# Designing a nanobody against a Dysgonomonas lipocalin

The target was a lipocalin family protein from Dysgonomonas, possibly just one domain of it. The site was a surface made mostly of β-strands, with loops at its margins, and the binder was a 122-residue nanobody.

Target sequence: MSIIVFTACDEGVDEMDNPNPVLGVWNSYHQDTDSLVMTRVFTVDFYSYFMFAEGKVQNEMNKQHYYINKTQIILDQYTQDYVIDGDTLWITNSKGDQVTKYLKADK

Starting nanobody: EVQLQASGGGLVQAGGSLRLSCAASGSISKVPIWAWYRQSPGKERELVAKSFITRKTYADSVKGRFTISNDAAKNTVDLQMNSLKPEDTAVYYCNARNANSGAPSHEGDAVWGQGTQVTVSS

This is the structural model for those sequences.
């Protein structure tokens, strides 16, 4: 068969090399203006977010505990599917029918 | 607004192959989520295949036989269907979702295409 079916090979790479691939700071920008819209911060134990309008924080949540597996970020009230592709993090809403793009913050 | 057009259906004998294609028109240059659904008479619409960036998932009934792929330059998604069976007979629909450019939302905005009939004879 010419198609490489993505088998259920448990490579174990996530557990050894990068068990938490979302660690760090991630920014989403307005498509038309490139203005910062939202920052998500993941530490080992905690998730925080900051929502921006006109360059100022308009809403935030600090230090909510979270869990993560290979496909989902698990929060107190809901889960979100995610995919990382290089320095880009894609996160869905809880229904899985909308997605937001985040870029890894770099100094 | 984005519009979707599915094509490539037809009549094929069991064991045969078909390739469905779906093109998005409008102001999008990259769709992060593509999906194919199908609906047989008297049954509910079911997910067949989904592409979320690099992650692809398939219904158990089609694993190893169907392959979803997308072409970002053409803003299209295809479904290669091999080893077709009579139970694959259905109207196939494509679906696409754009990325939000802001804060996450609990509400979705799905775009659906017109269906294409696939009939597999025994």
């Amino acid at each position: 068969m010419s198609i490489i079916v993505f088998t259920a090979c448990d490579e174990g790479v996530d557990e050894m090399d990068n068990p938490n691939p979302v660690l760090g700071v991630w920014n989403s920008y307005h498509q038309d203006t490139d203005s910062l819209v939202m920052t998500r911060v993941f530490t080992v134990d905690f998730y925080s977010y900051f929502m921006f309008a006109e360059g100022k924080v308009q809403n935030e949540m600090n230090k909510q505990h979270y869990y993560i597996n290979k496909t989902q970020i698990i929060l107190d009230q809901y889960t979100q599917d995610y995919v990382i592709d290089g320095d880009t993090l894609w996160i869905t809403n809880s229904k899985g029918d909308q997605v937001t793009k985040y870029l890894k913050a770099d100094k | 607004e984005v519009q979707l057009q599915a094509s490539g259906g037809g009549l094929v004998q069991a064991g045969g192959s078909l390739r469905l294609s779906c093109a998005a028109s409008g102001s999008i240059s990259k769709v992060p989520i593509w999906a194919w659904y199908r609906q047989s008479p008297g049954k509910e619409r079911e997910l067949v295949a989904k592409s979320f960036i690099t992650r692809k998932t398939y219904a158990d009934s089609v694993k190893g036989r169907f392959t979803i792929s997308n072409d970002a330059a053409k803003n299209t998604v295809d479904l290669q269907m091999n080893s077709l069976k009579p139970e694959d007979t259905a109207v196939y629909y494509c679906n696409a979702r754009n990325a939000n450019s802001g804060a996450p939302s609990h509400e979705g905005d799905a775009v659906w295409g017109q269906g294409t009939q696939v009939t597999v004879s025994s």

All structures here were computed, and every gain or loss in binding reflects how a structure prediction model rated that variant's interface, with nothing measured. Numbering runs sequentially along each chain rather than following an antibody scheme.

At the start, the nanobody's CDR1 and CDR2 loops lay over the target's Val83, Trp90 and Val99, while CDR3 ran beside target residues 97 to 99. Each step changed the parent sequence, meaning the best design up to that point.

## The CDR3 loop and the CDR2 patch

Step 1 combined N98I, G102S and G108N, and came out level with the parent sequence in the prediction. Binder position 98 only brushed the target's Val99 with either side chain. The new Ser102 reached the target's His30, while position 108 lost its backbone hydrogen bond to target Asp97, so a gain and a loss may have cancelled.

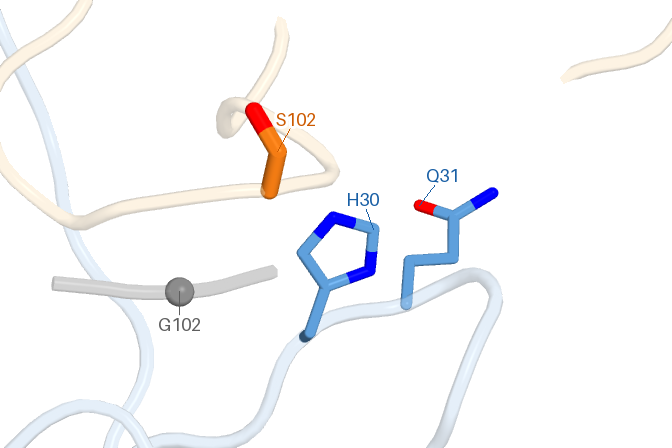
G102S near the target's His30 and Gln31, with the old side chain in gray, the new one in orange and target residues in blue. Each close-up shows one of several predicted models, with close polar atoms joined by dashes; some don't hold up in repeat predictions, and the text doesn't count them.

Step 2, with P32N, F52W, R55N and G102Q, came out behind in the prediction. The variant could not be placed reliably. In the parent sequence, the binder's Phe52 had covered a patch including target Val83, Trp90 and Thr92, Pro32 had rested on target Trp90 and Val99, and Arg55 had hydrogen-bonded to the backbone of target Tyr82. Disturbing so much together left no single culprit.

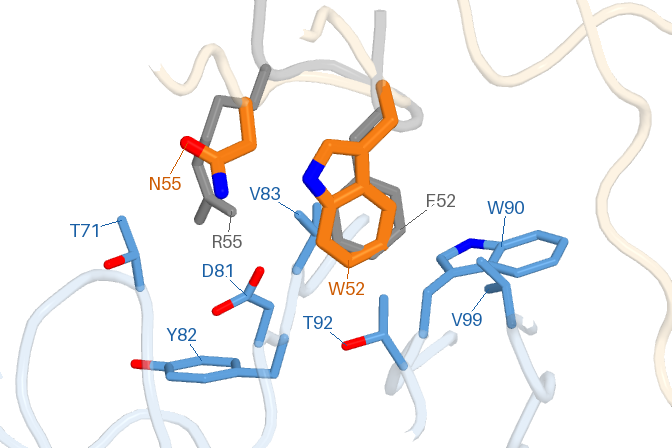
F52W and R55N beside the target's Thr71, Tyr82, Val83 and Trp90.

In step 3, E107T alone came out behind, and its predicted pose was uncertain. The binder's Glu107 had bonded to target Gln98 through its backbone, which threonine could also do, so the contacts did not explain the loss.

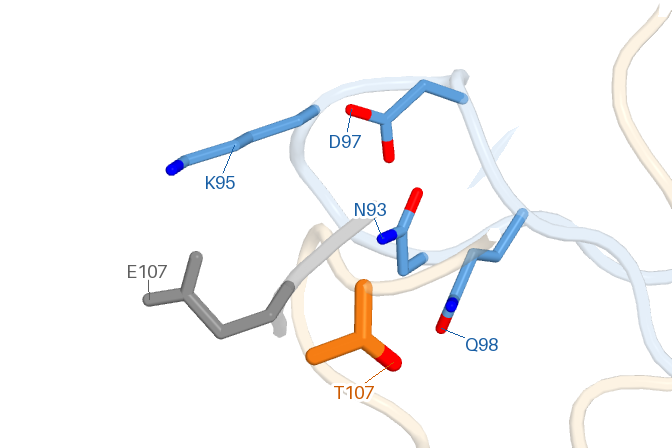
E107T overlaid on the earlier pose, near the target's Asp97 and Gln98.

Step 4 made only I53V, which came out ahead in the prediction and became the parent sequence. The binder's Ile53 had touched target Val83, Asp85 and Trp90, and valine kept the two hydrophobic partners. With no new contact to credit, my guess is that the shorter branched side chain simply fitted better.

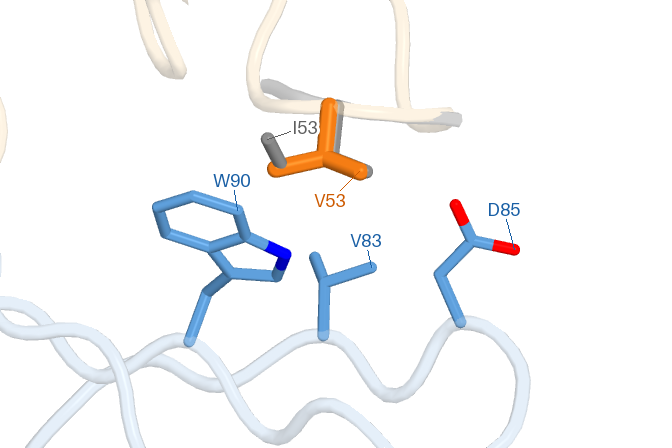
I53V among the target's Val83, Asp85 and Trp90.

R55S, A99V and E107D, tried in step 5, came out far behind in the prediction. No dependable pose emerged. Binder residues 99 and 107 had only grazed the target, whereas Arg55 had lain against target Thr71 and Val83 while bonding to the Tyr82 backbone. Serine is much too short to do the same, making it a plausible suspect.

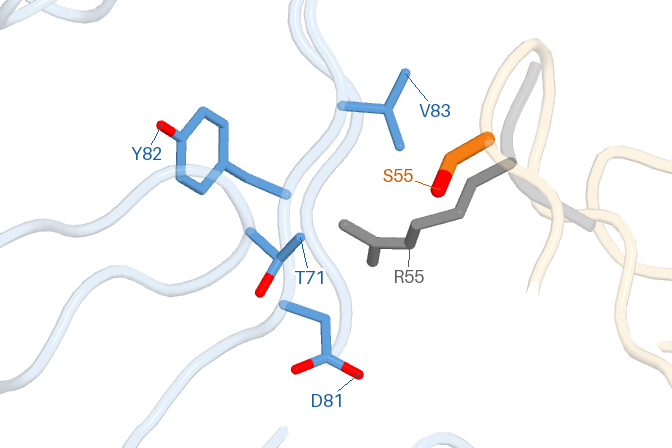
R55S near the target's Thr71, Tyr82 and Val83.

The prediction put step 6, with R55F, A99V and A103W, far behind. Again the placement was unreliable. Phenylalanine has bulk but cannot donate the binder Arg55's side-chain hydrogen bond, and Ala103 had had no steady partner. Since this step and the previous one both included A99V, neither isolated the arginine.

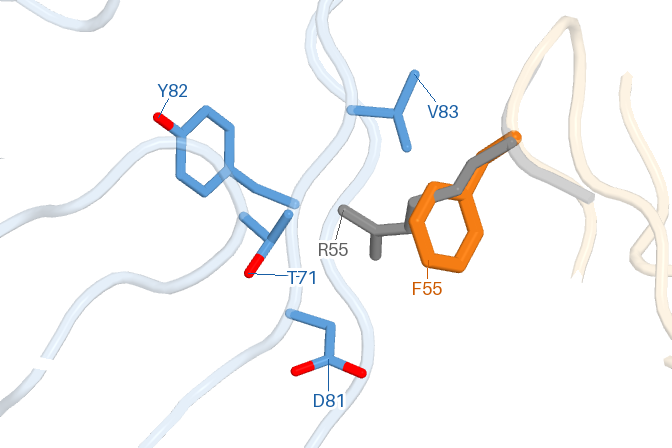
R55F overlaid on the earlier pose, near the target's Thr71, Tyr82 and Val83.

## Along the target strand around Val99

Step 7 brought R97V, N100I, S105R and D109S, and came out far ahead in the prediction. The binder's Val97 gave up arginine's hydrogen bond and lay against target Asp97 and Gln98. Ile100 kept the backbone pairing with target Val99 and added side-chain contact with Gln98. Binder positions 105 and 109, previously unengaged, now hydrogen-bonded to target Gln98 through the Arg105 backbone and to target Asp97 through Ser109. The binder's Thr54 and Ala103 also reached target Asp85 and Met51, respectively.

Removing a negative charge near the target's Asp97 may have helped CDR3 settle along the strand, though no change was tested alone. All four were carried forward.

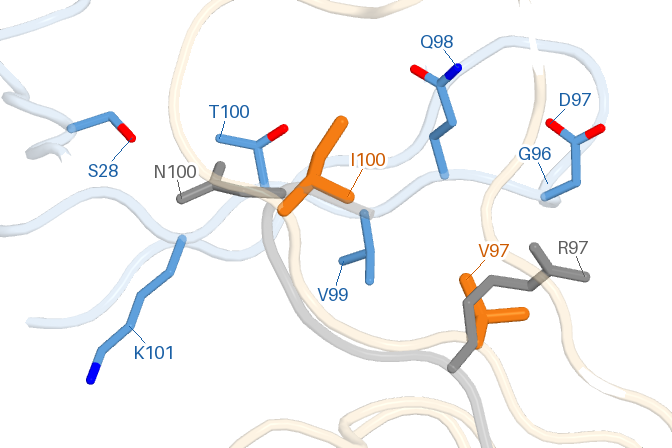
N100I and R97V along the target's Asp97, Gln98, Val99 and Thr100.

In step 8, K56I, A99W and A110S came out ahead in the prediction and joined the parent sequence. The binder's Ala99 had hardly reached the target, but Trp99 spread across target Gln31, Trp90, Val99 and Lys101, with a backbone hydrogen bond to Gln31. A broad ring suits such a mix of nonpolar groups and long side chains, so it was the likeliest contributor. Ser110 also settled against target Asp97, while position 56 stayed out of contact. Elsewhere, the binder's Gly102 gained a backbone bond to target Tyr102, and Phe52 lost touch with target Val99.

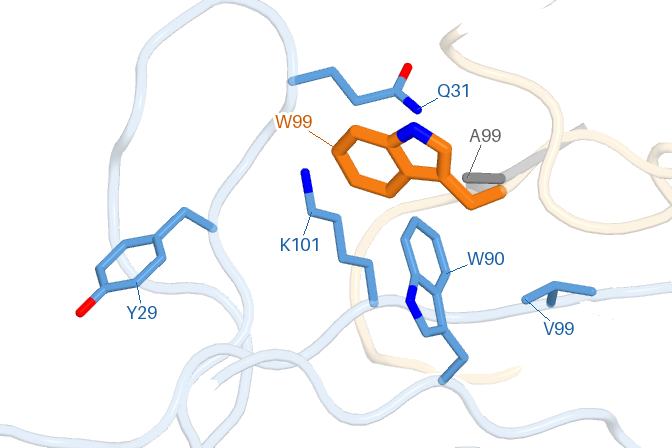
A99W among the target's Gln31, Trp90, Val99 and Lys101.

## The CDR3 tip and its neighbours

Step 9 tried N98W, S101N and E107G, and the prediction came out about even. Even tryptophan at binder position 98 only skimmed target Val99. The binder's Ser101 had bonded to the backbone of target Tyr29 and Gln31, and Asn101 kept both partners while adding Ser28 and Lys101. Against that, binder positions 99, 102 and 107 lost backbone bonds, and Ile100 left target Gln98. The parent sequence stayed.

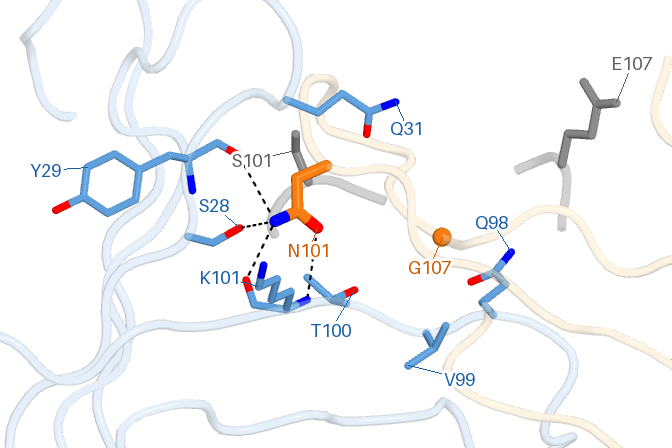
S101N and E107G with the target's Ser28, Tyr29, Gln31, Gln98 and Lys101.

P32I, S101N and H106G in step 10 came out neither ahead nor behind in the prediction. The binder's Ile32 met the same target Trp90 and Val99 as proline had, and His106 had had little contact to lose. Asn101 again bonded to target Tyr29, Gln31 and Lys101 while binder residues 99 and 102 lost backbone bonds, suggesting that the tip exchanged one workable network for another.

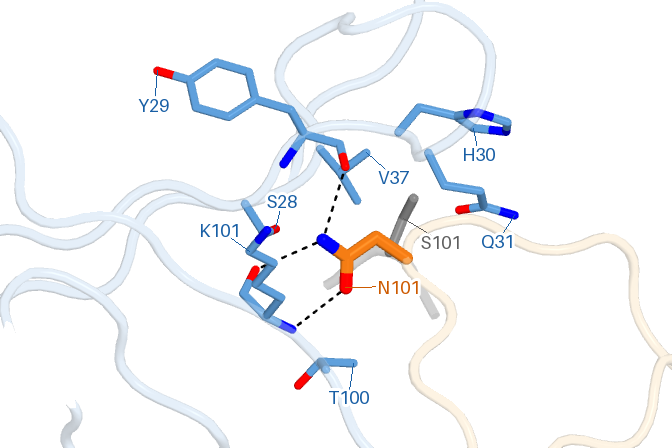
S101N beside the target's Tyr29, Gln31 and Lys101.

With F52I, A103L and P104G, step 11 came out far behind in the prediction. Its pose could not be trusted. Isoleucine is hydrophobic but lacks the flat ring with which the binder's Phe52 had spanned target Asp81, Tyr82, Val83, Trp90 and Thr92. Enlarging Ala103 against target Met51, or loosening the loop by removing Pro104, could also have hurt.

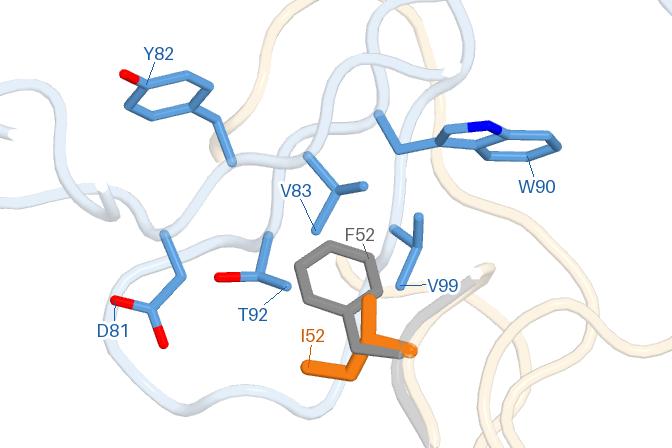
F52I overlaid on the earlier pose, with the target's Val83, Trp90 and Thr92.

Step 12 combined W99Y, I100S, S101N and G108S and came out level in the prediction. The binder's Tyr99 still covered target Trp90, Val99 and Lys101, though not Gln31. Ser100 lost isoleucine's side-chain contacts but kept the backbone pairing. In apparent compensation, Asn101 bonded to target Tyr29, Gln31 and Lys101, Ser108 bonded to target Asp97, and the binder's Lys50 formed a salt bridge with target Asp81.

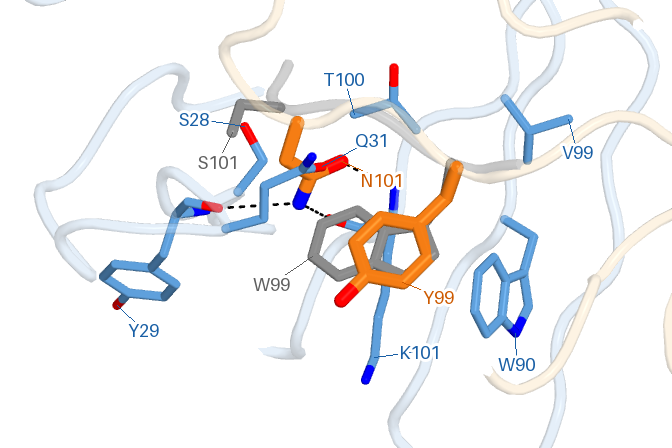
S101N and W99Y near the target's Tyr29, Gln31, Trp90 and Lys101.

## The surface around the target's Val83 and Trp90

T54G, R55Y and S110N, in step 13, came out behind in the prediction. The binder's Tyr55 still touched target Thr71 but lost arginine's contact with Val83 and its bond to the Tyr82 backbone. Binder residues 53 and 54 both let go of target Asp85, and Asn110 only grazed target Asp97. The salt bridge from binder Lys50 to target Asp81 reappeared, but apparently could not offset the thinner CDR2 contact.

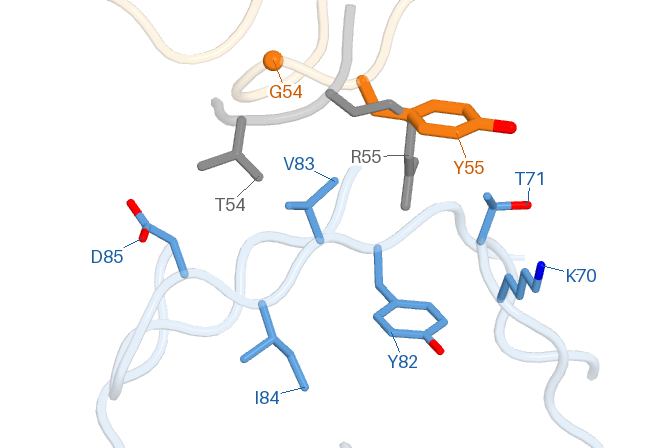
R55Y and T54G near the target's Thr71, Tyr82, Val83 and Asp85.

Step 14 tested P32I by itself, and it came out essentially unchanged in the prediction. Both side chains lay against the target's Trp90 and Val99, so nonpolar contact seemed to matter more here than proline's rigidity. Pro32 was retained.

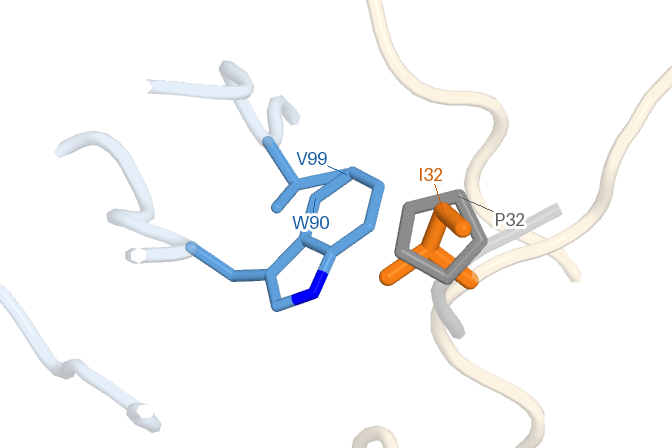
P32I against the target's Trp90 and Val99.

For step 15, the changes were I33V, F52G and R55G, and the variant came out far behind in the prediction. It had no credible pose. The glycines removed the two large side chains with which CDR2 had covered the surface around target Val83, while the binder's Ile33 was shortened where it had met target Val99. Losing that much contact area was the probable cause.

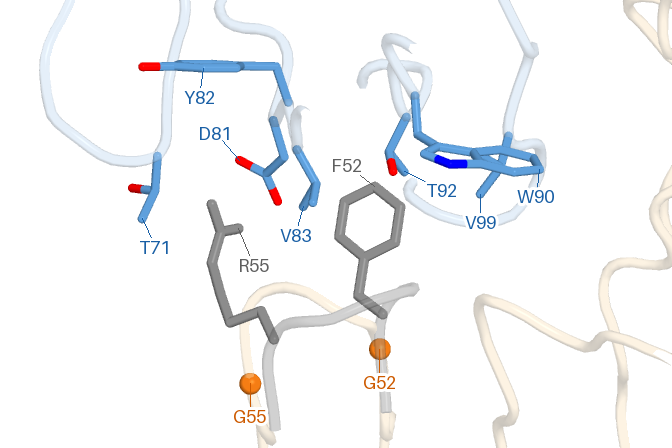
F52G and R55G over the target's Thr71, Tyr82, Val83 and Trp90.

Step 16 made F52M, V97D, G102D and G108L, which came out far behind in the prediction. The binding position was left unresolved. Besides swapping the Phe52 ring for a flexible chain, it put an acid at binder position 97, which had touched the target's own Asp97, inviting repulsion. Another acid replaced the binder's Gly102, whose backbone had bonded to target Ser28 and Tyr102. Any of these could have contributed.

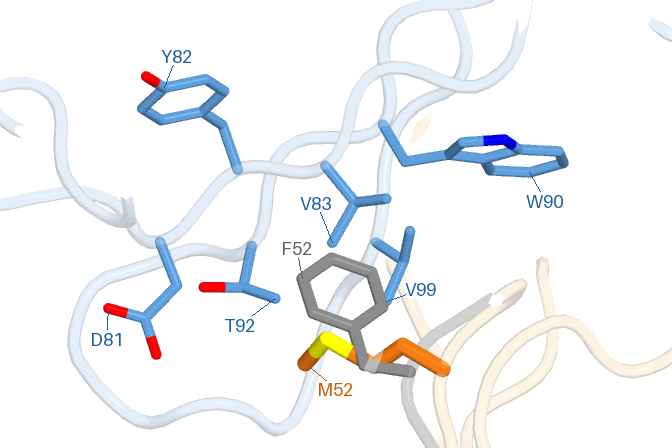
F52M overlaid on the earlier pose, with the target's Val83, Trp90 and Thr92.

## The loop near the target's Tyr29 and the strand edge

In step 17, V53A, N98G, S101D and R105H came out far behind in the prediction. The nanobody shifted on the target. Its Ala53 kept only a faint contact with target Val83, Asp101 had no steady partner, and His105 lost the bond to target Gln98. CDR1 found new contacts, including a salt bridge from binder Lys30 to target Asp85, but Pro32 left target Trp90 and Val99. Aspartate's side chain cannot donate hydrogen bonds as serine and asparagine can, which may have helped release the CDR3 tip.

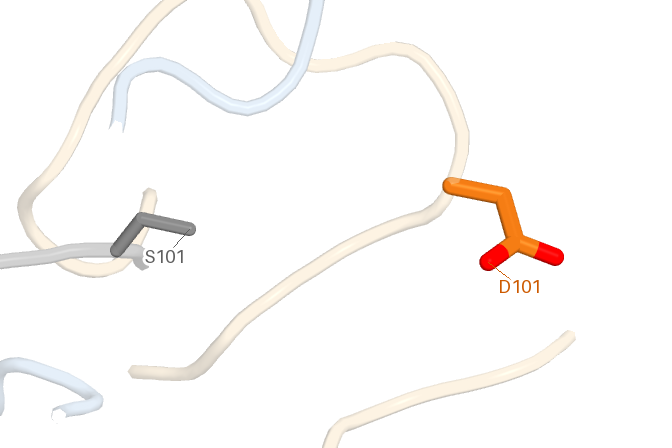
S101D with the old binder overlaid on the new pose and no target residue near enough to draw.

I33G, S101D and G102Y made up step 18 and came out far behind in the prediction. No reliable placement was found. The binder's Ile33 side chain, which had touched target Val99, was gone, and aspartate again replaced the donor at binder position 101. Tyrosine may also have crowded the spot where the binder's Gly102 had bonded through its backbone.

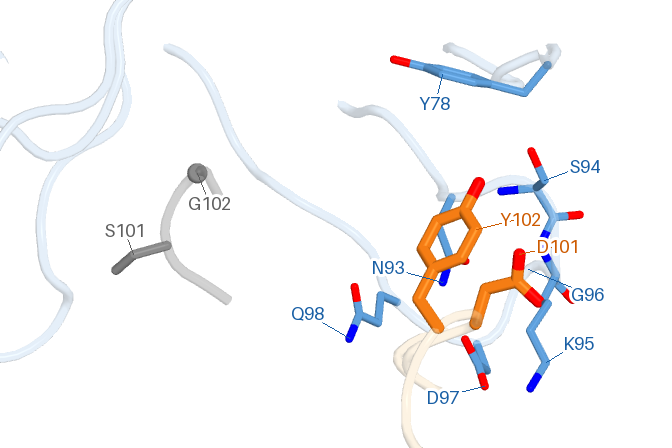
G102Y and S101D overlaid on the earlier pose, with the target's Tyr78 and residues Asn93 to Gln98.

Step 19, S109T alone, came out about level in the prediction and was not kept. The binder's Ser109 had paired its backbone with target Asp97, whereas threonine only brushed target residues 97 to 99. That bond therefore looked dispensable on its own.

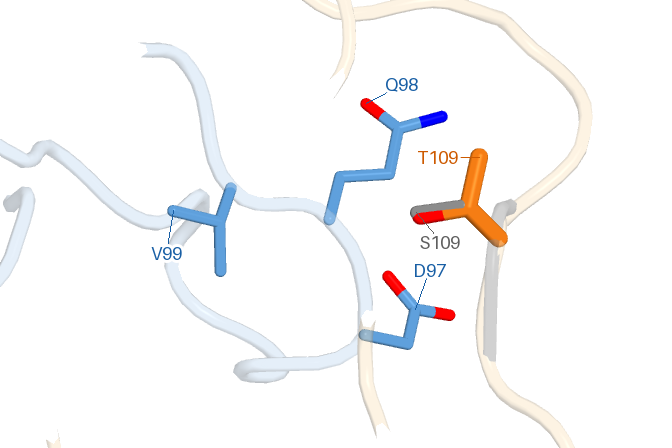
S109T beside the target's Asp97, Gln98 and Val99.

## What the target wants from a binder

The best design was the one from step 8, carrying I53V, K56I, R97V, A99W, N100I, S105R, D109S and A110S. It came out far ahead of the start in the prediction, with a confidently modelled interface.

Final nanobody: EVQLQASGGGLVQAGGSLRLSCAASGSISKVPIWAWYRQSPGKERELVAKSFVTRITYADSVKGRFTISNDAAKNTVDLQMNSLKPEDTAVYYCNAVNWISGAPRHEGSSVWGQGTQVTVSS

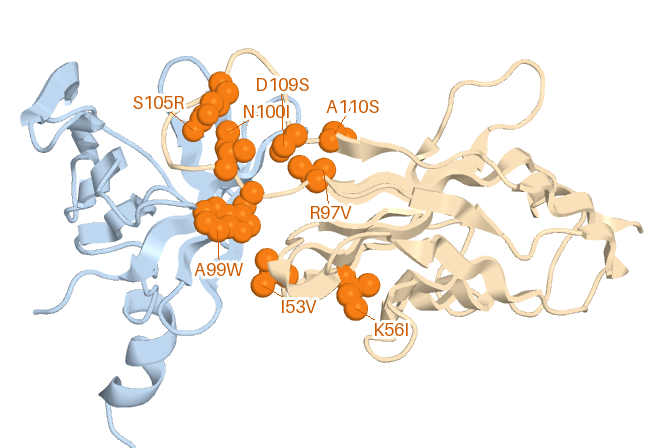
The final complex, with the target in pale blue, the binder in pale orange and side chains that differ from the start as orange spheres.

The predictions favored nonpolar cover over the target's Val83, Trp90 and Val99. On the binder, that meant proline or isoleucine at 32, isoleucine at 33, phenylalanine at 52, valine over isoleucine at 53, and tryptophan or tyrosine at 99. They also favored keeping Arg55, whose long side chain both lay across the surface and bonded to the target backbone. Every variant replacing Phe52 or Arg55 fell behind, although always with other changes present.

For CDR3, the predictions favored a loop lying along target residues 97 to 100. The binder's Val97 and Ile100 supplied side-chain contact, position 100 paired its backbone with target Val99, and serines sat at 109 and 110. At the tip, binder position 101 suited a neutral hydrogen-bond donor, serine or asparagine, beside a small residue at 102. Position 98 hardly engaged the target and tolerated large side chains.

The predictions argued against stripping side chains from CDR2, adding acids at binder positions 97, 101 or 102, and putting bulk at 102 or 103, all judged from combined changes. E107T was the one change that fell behind by itself, in the starting background.